The surface that the binder covers on this DUF5666 domain-containing protein, from Bacteria candidate phyla, is a patch of strands bordered by loops, including stretches near both ends of the chain. Every structure and binding outcome here comes from computation, and none has been measured.

The target: MTNTDKWEKVEMAPTWDFEESSEMIGTFIITEDKVGPNESKMHTFDVEGSIFGVWGNTVLDDRLKQVQPGDKAKIVYVGLEKSEKSGREYKNFEVYRSKKIGKSDES

The starting binder, a 78-residue minibinder: QPFFSKSFLEKLKDAIEKMFEESEFNDPEAIEEFIEFLESIIEMLEQRMKFAGPENAEAYKEVIEFLKEMLKELRKLQ

In silico complex, binder last:
């Protein structure tokens, strides 16, 4: 390989690491469905001018149903919990929403 | 990272258009906040377009151009 071929690292938008930081605050942009048997979703947020993806699960997807594109949202990873019915562990989250972007808080 | 399809890009455009139409832009902070949001989305789309390949890049460009026109309109309000 000669230096006439300069290679640059190709990077995709990162996903939020809730193990490193349990709280994410950002503006919800859109959800994309994955093709495949899992039907996993990727929720994309703008976090202080940076774009992060959040992998969905049954709990998080359900709680995000009330969050519309443009809403400011806070997602808090609360930990692993055990289903009473199946005994399986799942990641649990709390989701909060705030005003839609581009709307002022009226006084 | 999921790849953005043409139909997803169209849904994104429609969602942002609806947010713009529902906005009142009655103070400078609301205008600036939406401008920063649009700039962030455009940057994200331009980054993802680099990985899209030629057959998909056209759909990205169309949405990016639409958002840039929206930016121009917002900047007139400043």
């Amino acid at each position: 390989m000669t230096n006439t071929d300069k290679w640059e690292k190709v990077e995709m938008a990162p996903t939020w690491d809730f193990e490193e930081s349990s709280e994410m605050i950002g503006t919800f942009i859109i959800t994309e469905d994955k093709v495949g048997p899992n039907e996993s979703k990727m929720h994309t947020f703008d976090v202080e001018g940076s774009i992060f993806g959040v992998w969905g699960n049954t709990v998080l997807d359900d709680r995000l149903k009330q969050v519309q594109p443009g809403d400011k949202a806070k997602i808090v990873y609360v930990g692993l919990e055990k289903s009473e019915k199946s005994g399986r562990e799942y990641k649990n989250f709390e989701v909060y929403r705030s005003k839609k972007i581009g709307k002022s808080d009226e006084s | 990272q999921p790849f953005f399809s043409k139909s997803f890009l169209e849904k994104l455009k429609d969602a942002i258009e609806k947010m713009f139409e529902e906005s009142e832009f009655n103070d400078p902070e609301a205008i600036e906040e939406f401008i920063e949001f649009l700039e962030s989305i455009i940057e994200m789309l331009e980054q993802r377009m680099k990985f899209a390949g030629p057959e998909n890049a056209e759909a990205y460009k169309e949405v990016i151009e639409f958002l840039k026109e929206m930016l121009k309109e917002l900047r007139k309000l400043q």

The starting binder has no reliably predicted placement on the target. It is our first incumbent, the best design so far, on which each variant is built and against which it is judged.

## Positions 24 and 34

Can you tell me how E24Q/F34M affects recognition of the target? Predicted recognition suffers. The edits remove a charge from a binder loop and replace an aromatic ring in helix 2 with a flexible chain. Neither design settles convincingly on the target, so contacts cannot explain the difference. The incumbent stays.

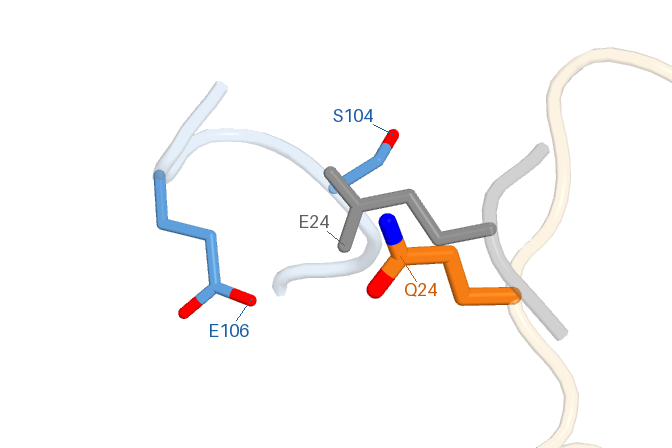
E24Q near target S104 and E106, with the old side chain gray, the new one orange and target residues blue. In every panel, a dashed line is a polar contact in that particular model; the discussion ignores those that don't recur across predictions.

## Positions 2 and 19

Would ordering P2F/M19L give us a better binder? Yes, a far better one, by prediction. The binder now has a credible placement: its F2, in the opening loop, rests on target M12, and its L19, in helix 1, lies against target G70 and K100. These hydrophobic contacts plausibly anchor separate parts of the binder, though neither edit can claim the credit alone. Both enter the incumbent.

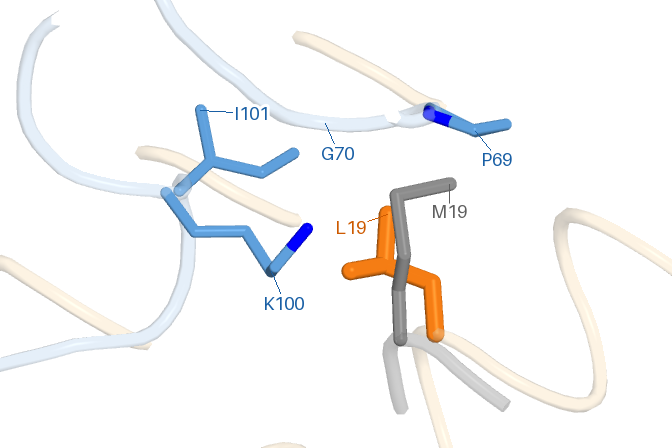
M19L with target P69, G70, K100 and I101.

## Position 48

Is R48M a gain-of-affinity edit? No, it reduces predicted affinity. Binder R48, in helix 2, only grazes target M12, A13 and E32. Methionine makes firmer contact with target M12, but binder F2 loses its hold on that residue, and binder L19 leaves target G70. The new contact may come at the expense of more useful ones, and we keep arginine.

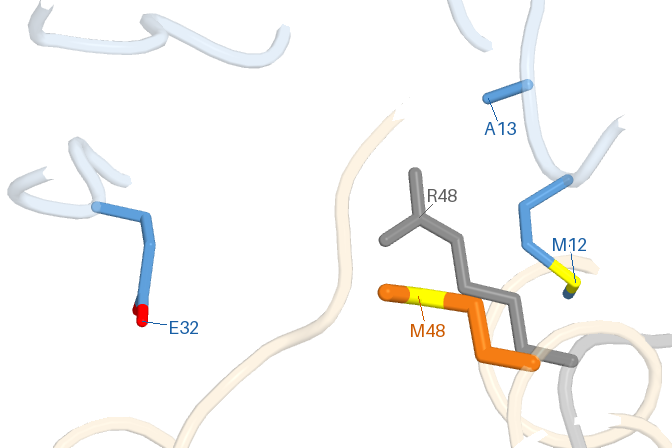
R48M with target M12, A13 and E32.

## Positions 37 and 48

Should we expect F37W/R48N to boost binding? No, expect a decline. In helix 2, tryptophan keeps the phenylalanine's contacts with target T27, I29 and I101 and adds a hydrogen bond to target D46, while asparagine makes no lasting contact.

The binder also shifts. Its F2 gains target A13 and P14, and its F4 trades target E32 for I51, but its F8 leaves target T31 and its L12 leaves target I30. Loosening helix 1 may outweigh the gains, and neither edit is kept.

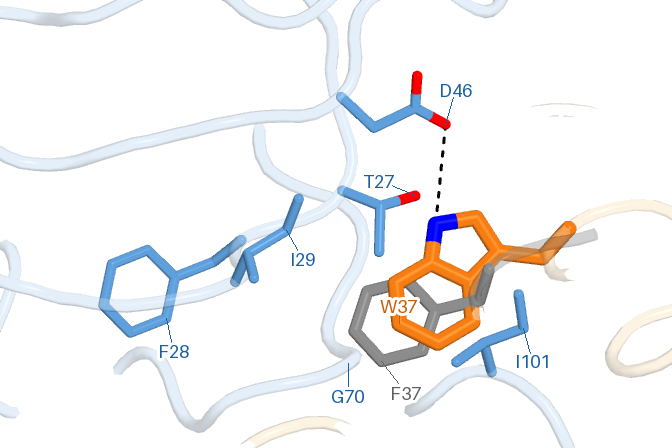
F37W with target T27, I29, D46 and I101.

## Position 40

Is the S40E variant worse at binding than the incumbent? Yes, far worse in the model. Binder S40, in helix 2, hydrogen-bonds to target D46 and sits against target G49 and I51. With glutamate, the binder has no dependable placement. A longer, negative side chain probably crowds this spot and repels the aspartate, so serine stays.

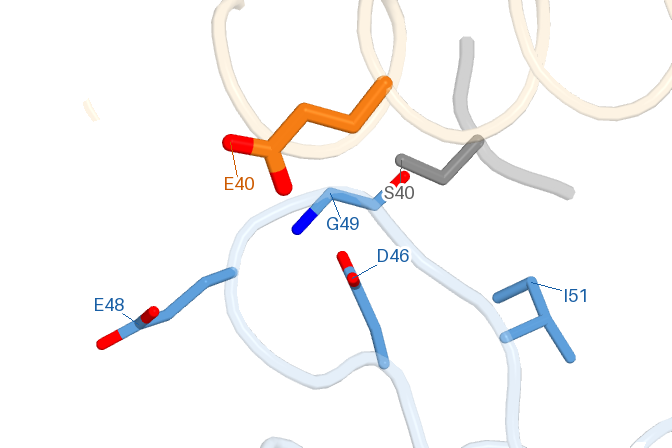
S40E with target D46, E48, G49 and I51.

## Position 22

What does E22A do to recognition? Predicted recognition suffers badly. Binder E22, in helix 1, only brushes target K103, yet with alanine the model can no longer place the binder reliably. Attraction between the opposite charges may matter, but so light a contact does not explain so large a loss. We keep glutamate.

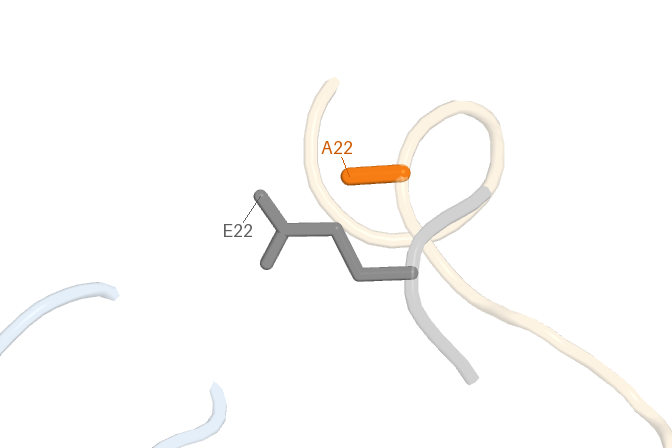
E22A, with no target residue close enough to be drawn.

## Positions 41 and 44

Would we get a better binder by ordering I41S/M44R? No, the prediction is a much worse one. In helix 2, binder I41 rests on target I29 and binder M44 on target I51. With serine and arginine, the placement becomes uncertain. Polar and charged groups are probably poor partners for these isoleucines, though we cannot divide the blame. Both edits are dropped.

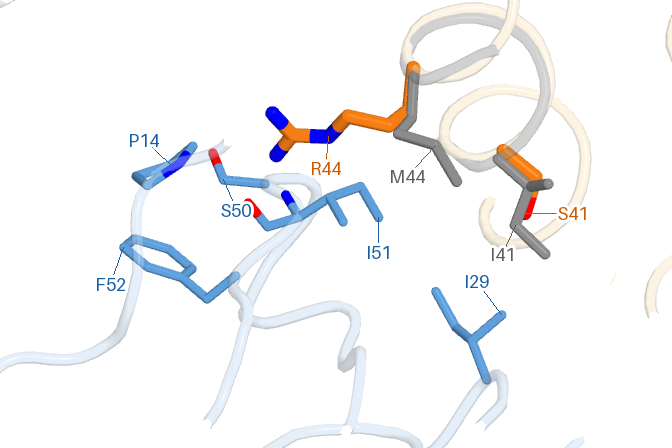
I41S/M44R, with the variant laid onto the earlier design's pose, near target I29, S50 and I51.

## Positions 11 and 23

Does K11Q/S23A bring a gain in affinity? No, computed affinity falls. Binder K11, in helix 1, lightly touches target I30, a contact that glutamine does not hold. In the connecting loop, binder S23 skims target I101 and G102; alanine settles against that glycine, and binder E24 gains a backbone-to-backbone hydrogen bond with it. These apparent gains leave the decline without a clear explanation. The incumbent stays.

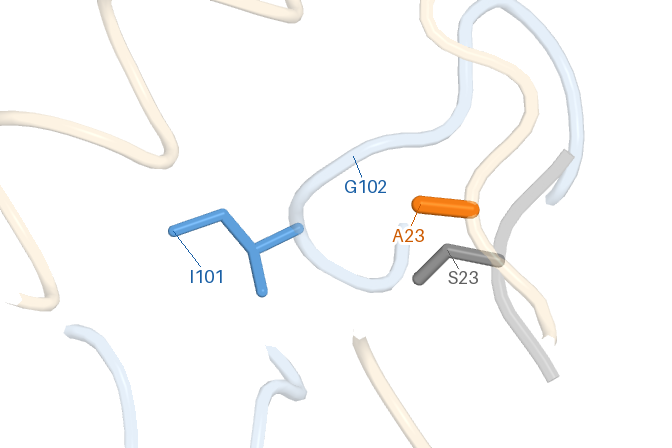
S23A with target I101 and G102.

## Positions 8 and 12

Is a boost likely from F8Y/L12F? No, expect binding to weaken. In helix 1, binder F8 covers target I30, T31 and E32; tyrosine gives up T31 and hydrogen-bonds to target T44. Binder L12 rests on target I30, whereas phenylalanine meets target I29 instead. Binder F2 also loses target M12. The larger side chains may disturb the fit along this strand, and neither is kept.

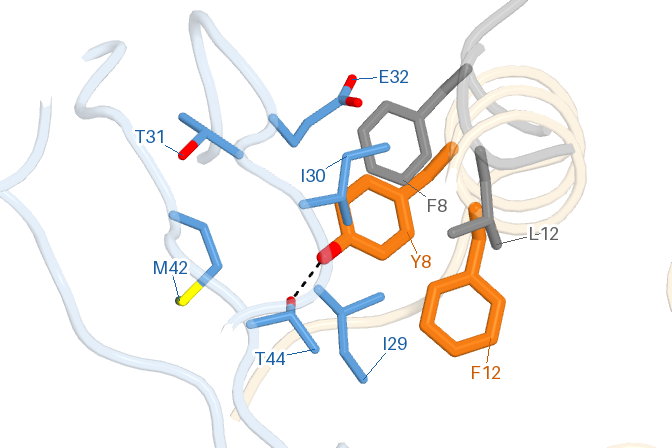
F8Y/L12F with target I29, I30, T31, E32 and T44.

## Positions 22 and 23

Does the E22L/S23L variant bind worse than the incumbent? Yes, it is predicted to be much worse. Binder E22 and S23, where helix 1 runs into the loop, make only glancing contact with target I101, G102 and K103. With leucines there, no trustworthy placement remains. This echoes E22A, so losing the glutamate may be enough, although the contacts do not show why. We discard the pair.

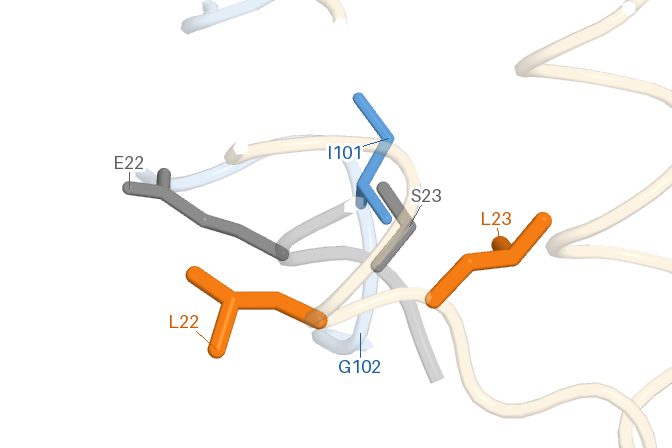
E22L/S23L with target I101 and G102.

## Positions 15 and 19

How does A15V/L19F change recognition of the target? Modelled recognition suffers. In helix 1, valine touches target P69 just as alanine does. Phenylalanine keeps the leucine's contacts with target G70 and K100 and reaches target I101, which binder E33 now loses. The ring may be displacing a useful neighbour, but the edits are not tested apart. Neither is carried forward.

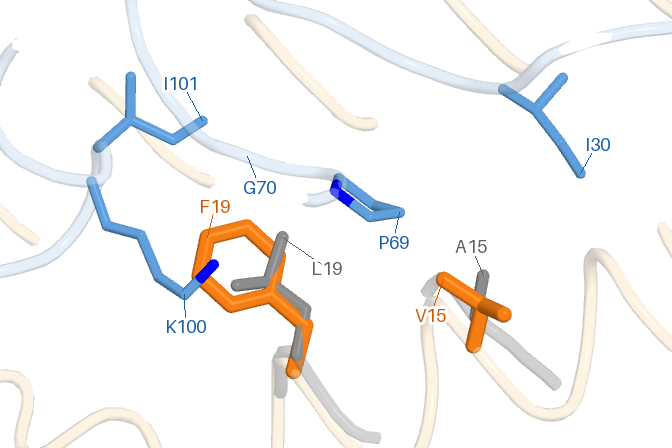
A15V/L19F with target I30, P69, G70, K100 and I101.

## Position 19

Would ordering L19R get us a better binder? No, a far worse one, according to the prediction. Binder L19 nestles against target G70 and K100, while with arginine the binder has no reliable position. A long, positive side chain beside a lysine plausibly brings repulsion as well as a poorer fit. Leucine stays.

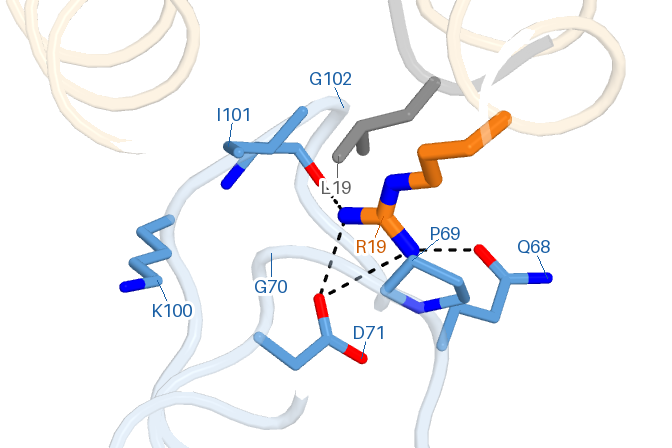
L19R with target P69, G70, D71, K100 and I101.

## Position 15

Is A15I a gain-of-affinity edit? Yes, predicted affinity improves. Binder A15 touches only target P69, but isoleucine spans target P69 and I30, and binder L19 now meets that proline too. Isoleucine seems to fill a hydrophobic gap between the target's strand and loop, which the shorter valine did not bridge in its variant. A15I joins the incumbent.

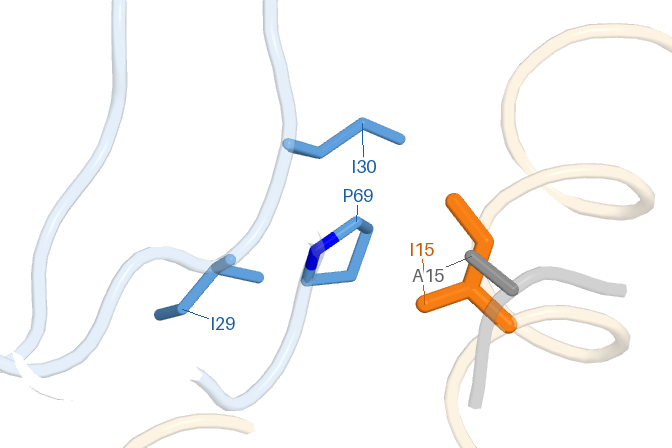
A15I with target I29, I30 and P69.

## Positions 1 and 47

Should we expect Q1S/Q47F to boost binding? Yes, a large boost is predicted. Neither glutamine has a steady partner on the target. Now binder S1, at the tip of the opening loop, hydrogen-bonds through its backbone to target E32, and binder F47, in helix 2, lies against target E11. Binder F2 adds target A13. Together the edits appear to secure this edge of the interface, with their separate shares unknown. Both are carried forward.

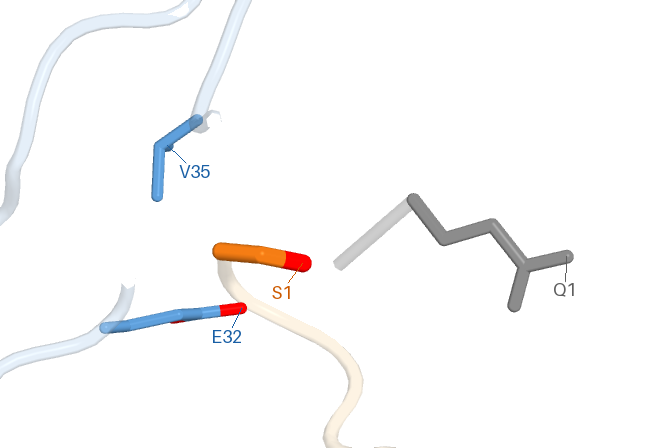
Q1S, with the old binder laid onto the new pose, near target E32 and V35.

## Positions 4 and 31

Is the F4L/I31V variant a worse binder than the incumbent? Yes, far worse by computation. Binder F4, in the opening loop, lies against target E32, which leucine hardly reaches. Binder position 31, in helix 2, has no regular target contact with either side chain. Losing the ring's broad face may be the cause, but valine could also alter the binder's own packing. We keep neither edit.

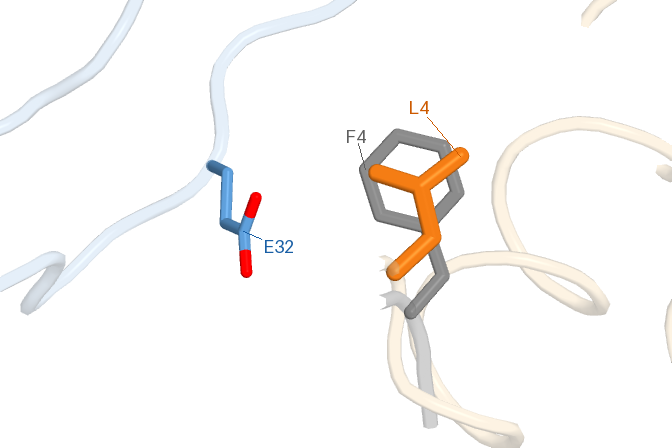
F4L with target E32.

## Position 44

What effect does M44F have on recognition? Predicted recognition suffers greatly. Binder M44 rests on target I51; phenylalanine keeps that contact and adds target A13. Binder R48 gains target M12, but binder F2 loses A13. The rigid ring may intrude where the opening loop sits, though this exchange does not fully explain the size of the loss. Methionine stays.

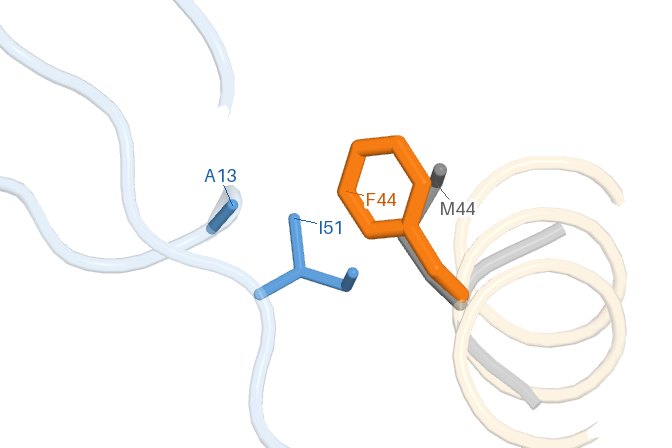
M44F with target A13 and I51.

## What this target wants

The best design overall carries Q1S/P2F/A15I/M19L/Q47F. It has a confidently modelled interface and is predicted to bind far better than the start.

Its sequence: SFFFSKSFLEKLKDIIEKLFEESEFNDPEAIEEFIEFLESIIEMLEFRMKFAGPENAEAYKEVIEFLKEMLKELRKLQ

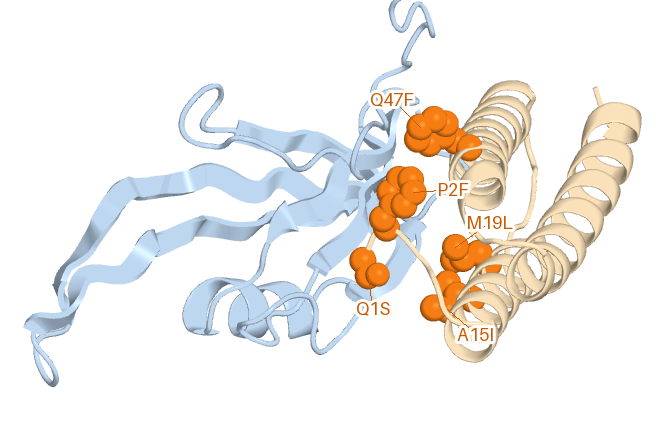
The whole final complex, with the target pale blue, the binder pale orange and the side chains that differ from the start as orange spheres.

The predictions favor a hydrophobic centre over the target's strands. Binder F8, L12 and I15 gather on target I30, while binder F37 and I41 cover target I29 and binder M44 covers target I51. Binder position 15 does best with a branched side chain long enough to reach both target I30 and P69, and position 19 with an uncharged leucine against target P69, G70 and K100.

At one edge, the predictions favor aromatic rings: binder F2 on target M12 and A13, binder F4 on target E32, binder F47 on target E11 and binder F51 on target V10. At the other, binder F34 and F37 meet target I101, and binder E33 forms a salt bridge with target K99, although E33 and F51 are never edited. They also favor keeping a small polar serine at binder position 40, which in the final model hydrogen-bonds to the backbone of target G49, and keeping binder E22 and R48, whose value the contacts do not fully explain.

They disfavor arginine at binder position 19, glutamate at 40 and polar replacements for the pair at 41 and 44. Variants with extra bulk at binder positions 8, 12, 19, 37 or 44 also fare worse, though only M44F tests this alone. Above all, the predictions favor new contacts that leave the existing ones in place.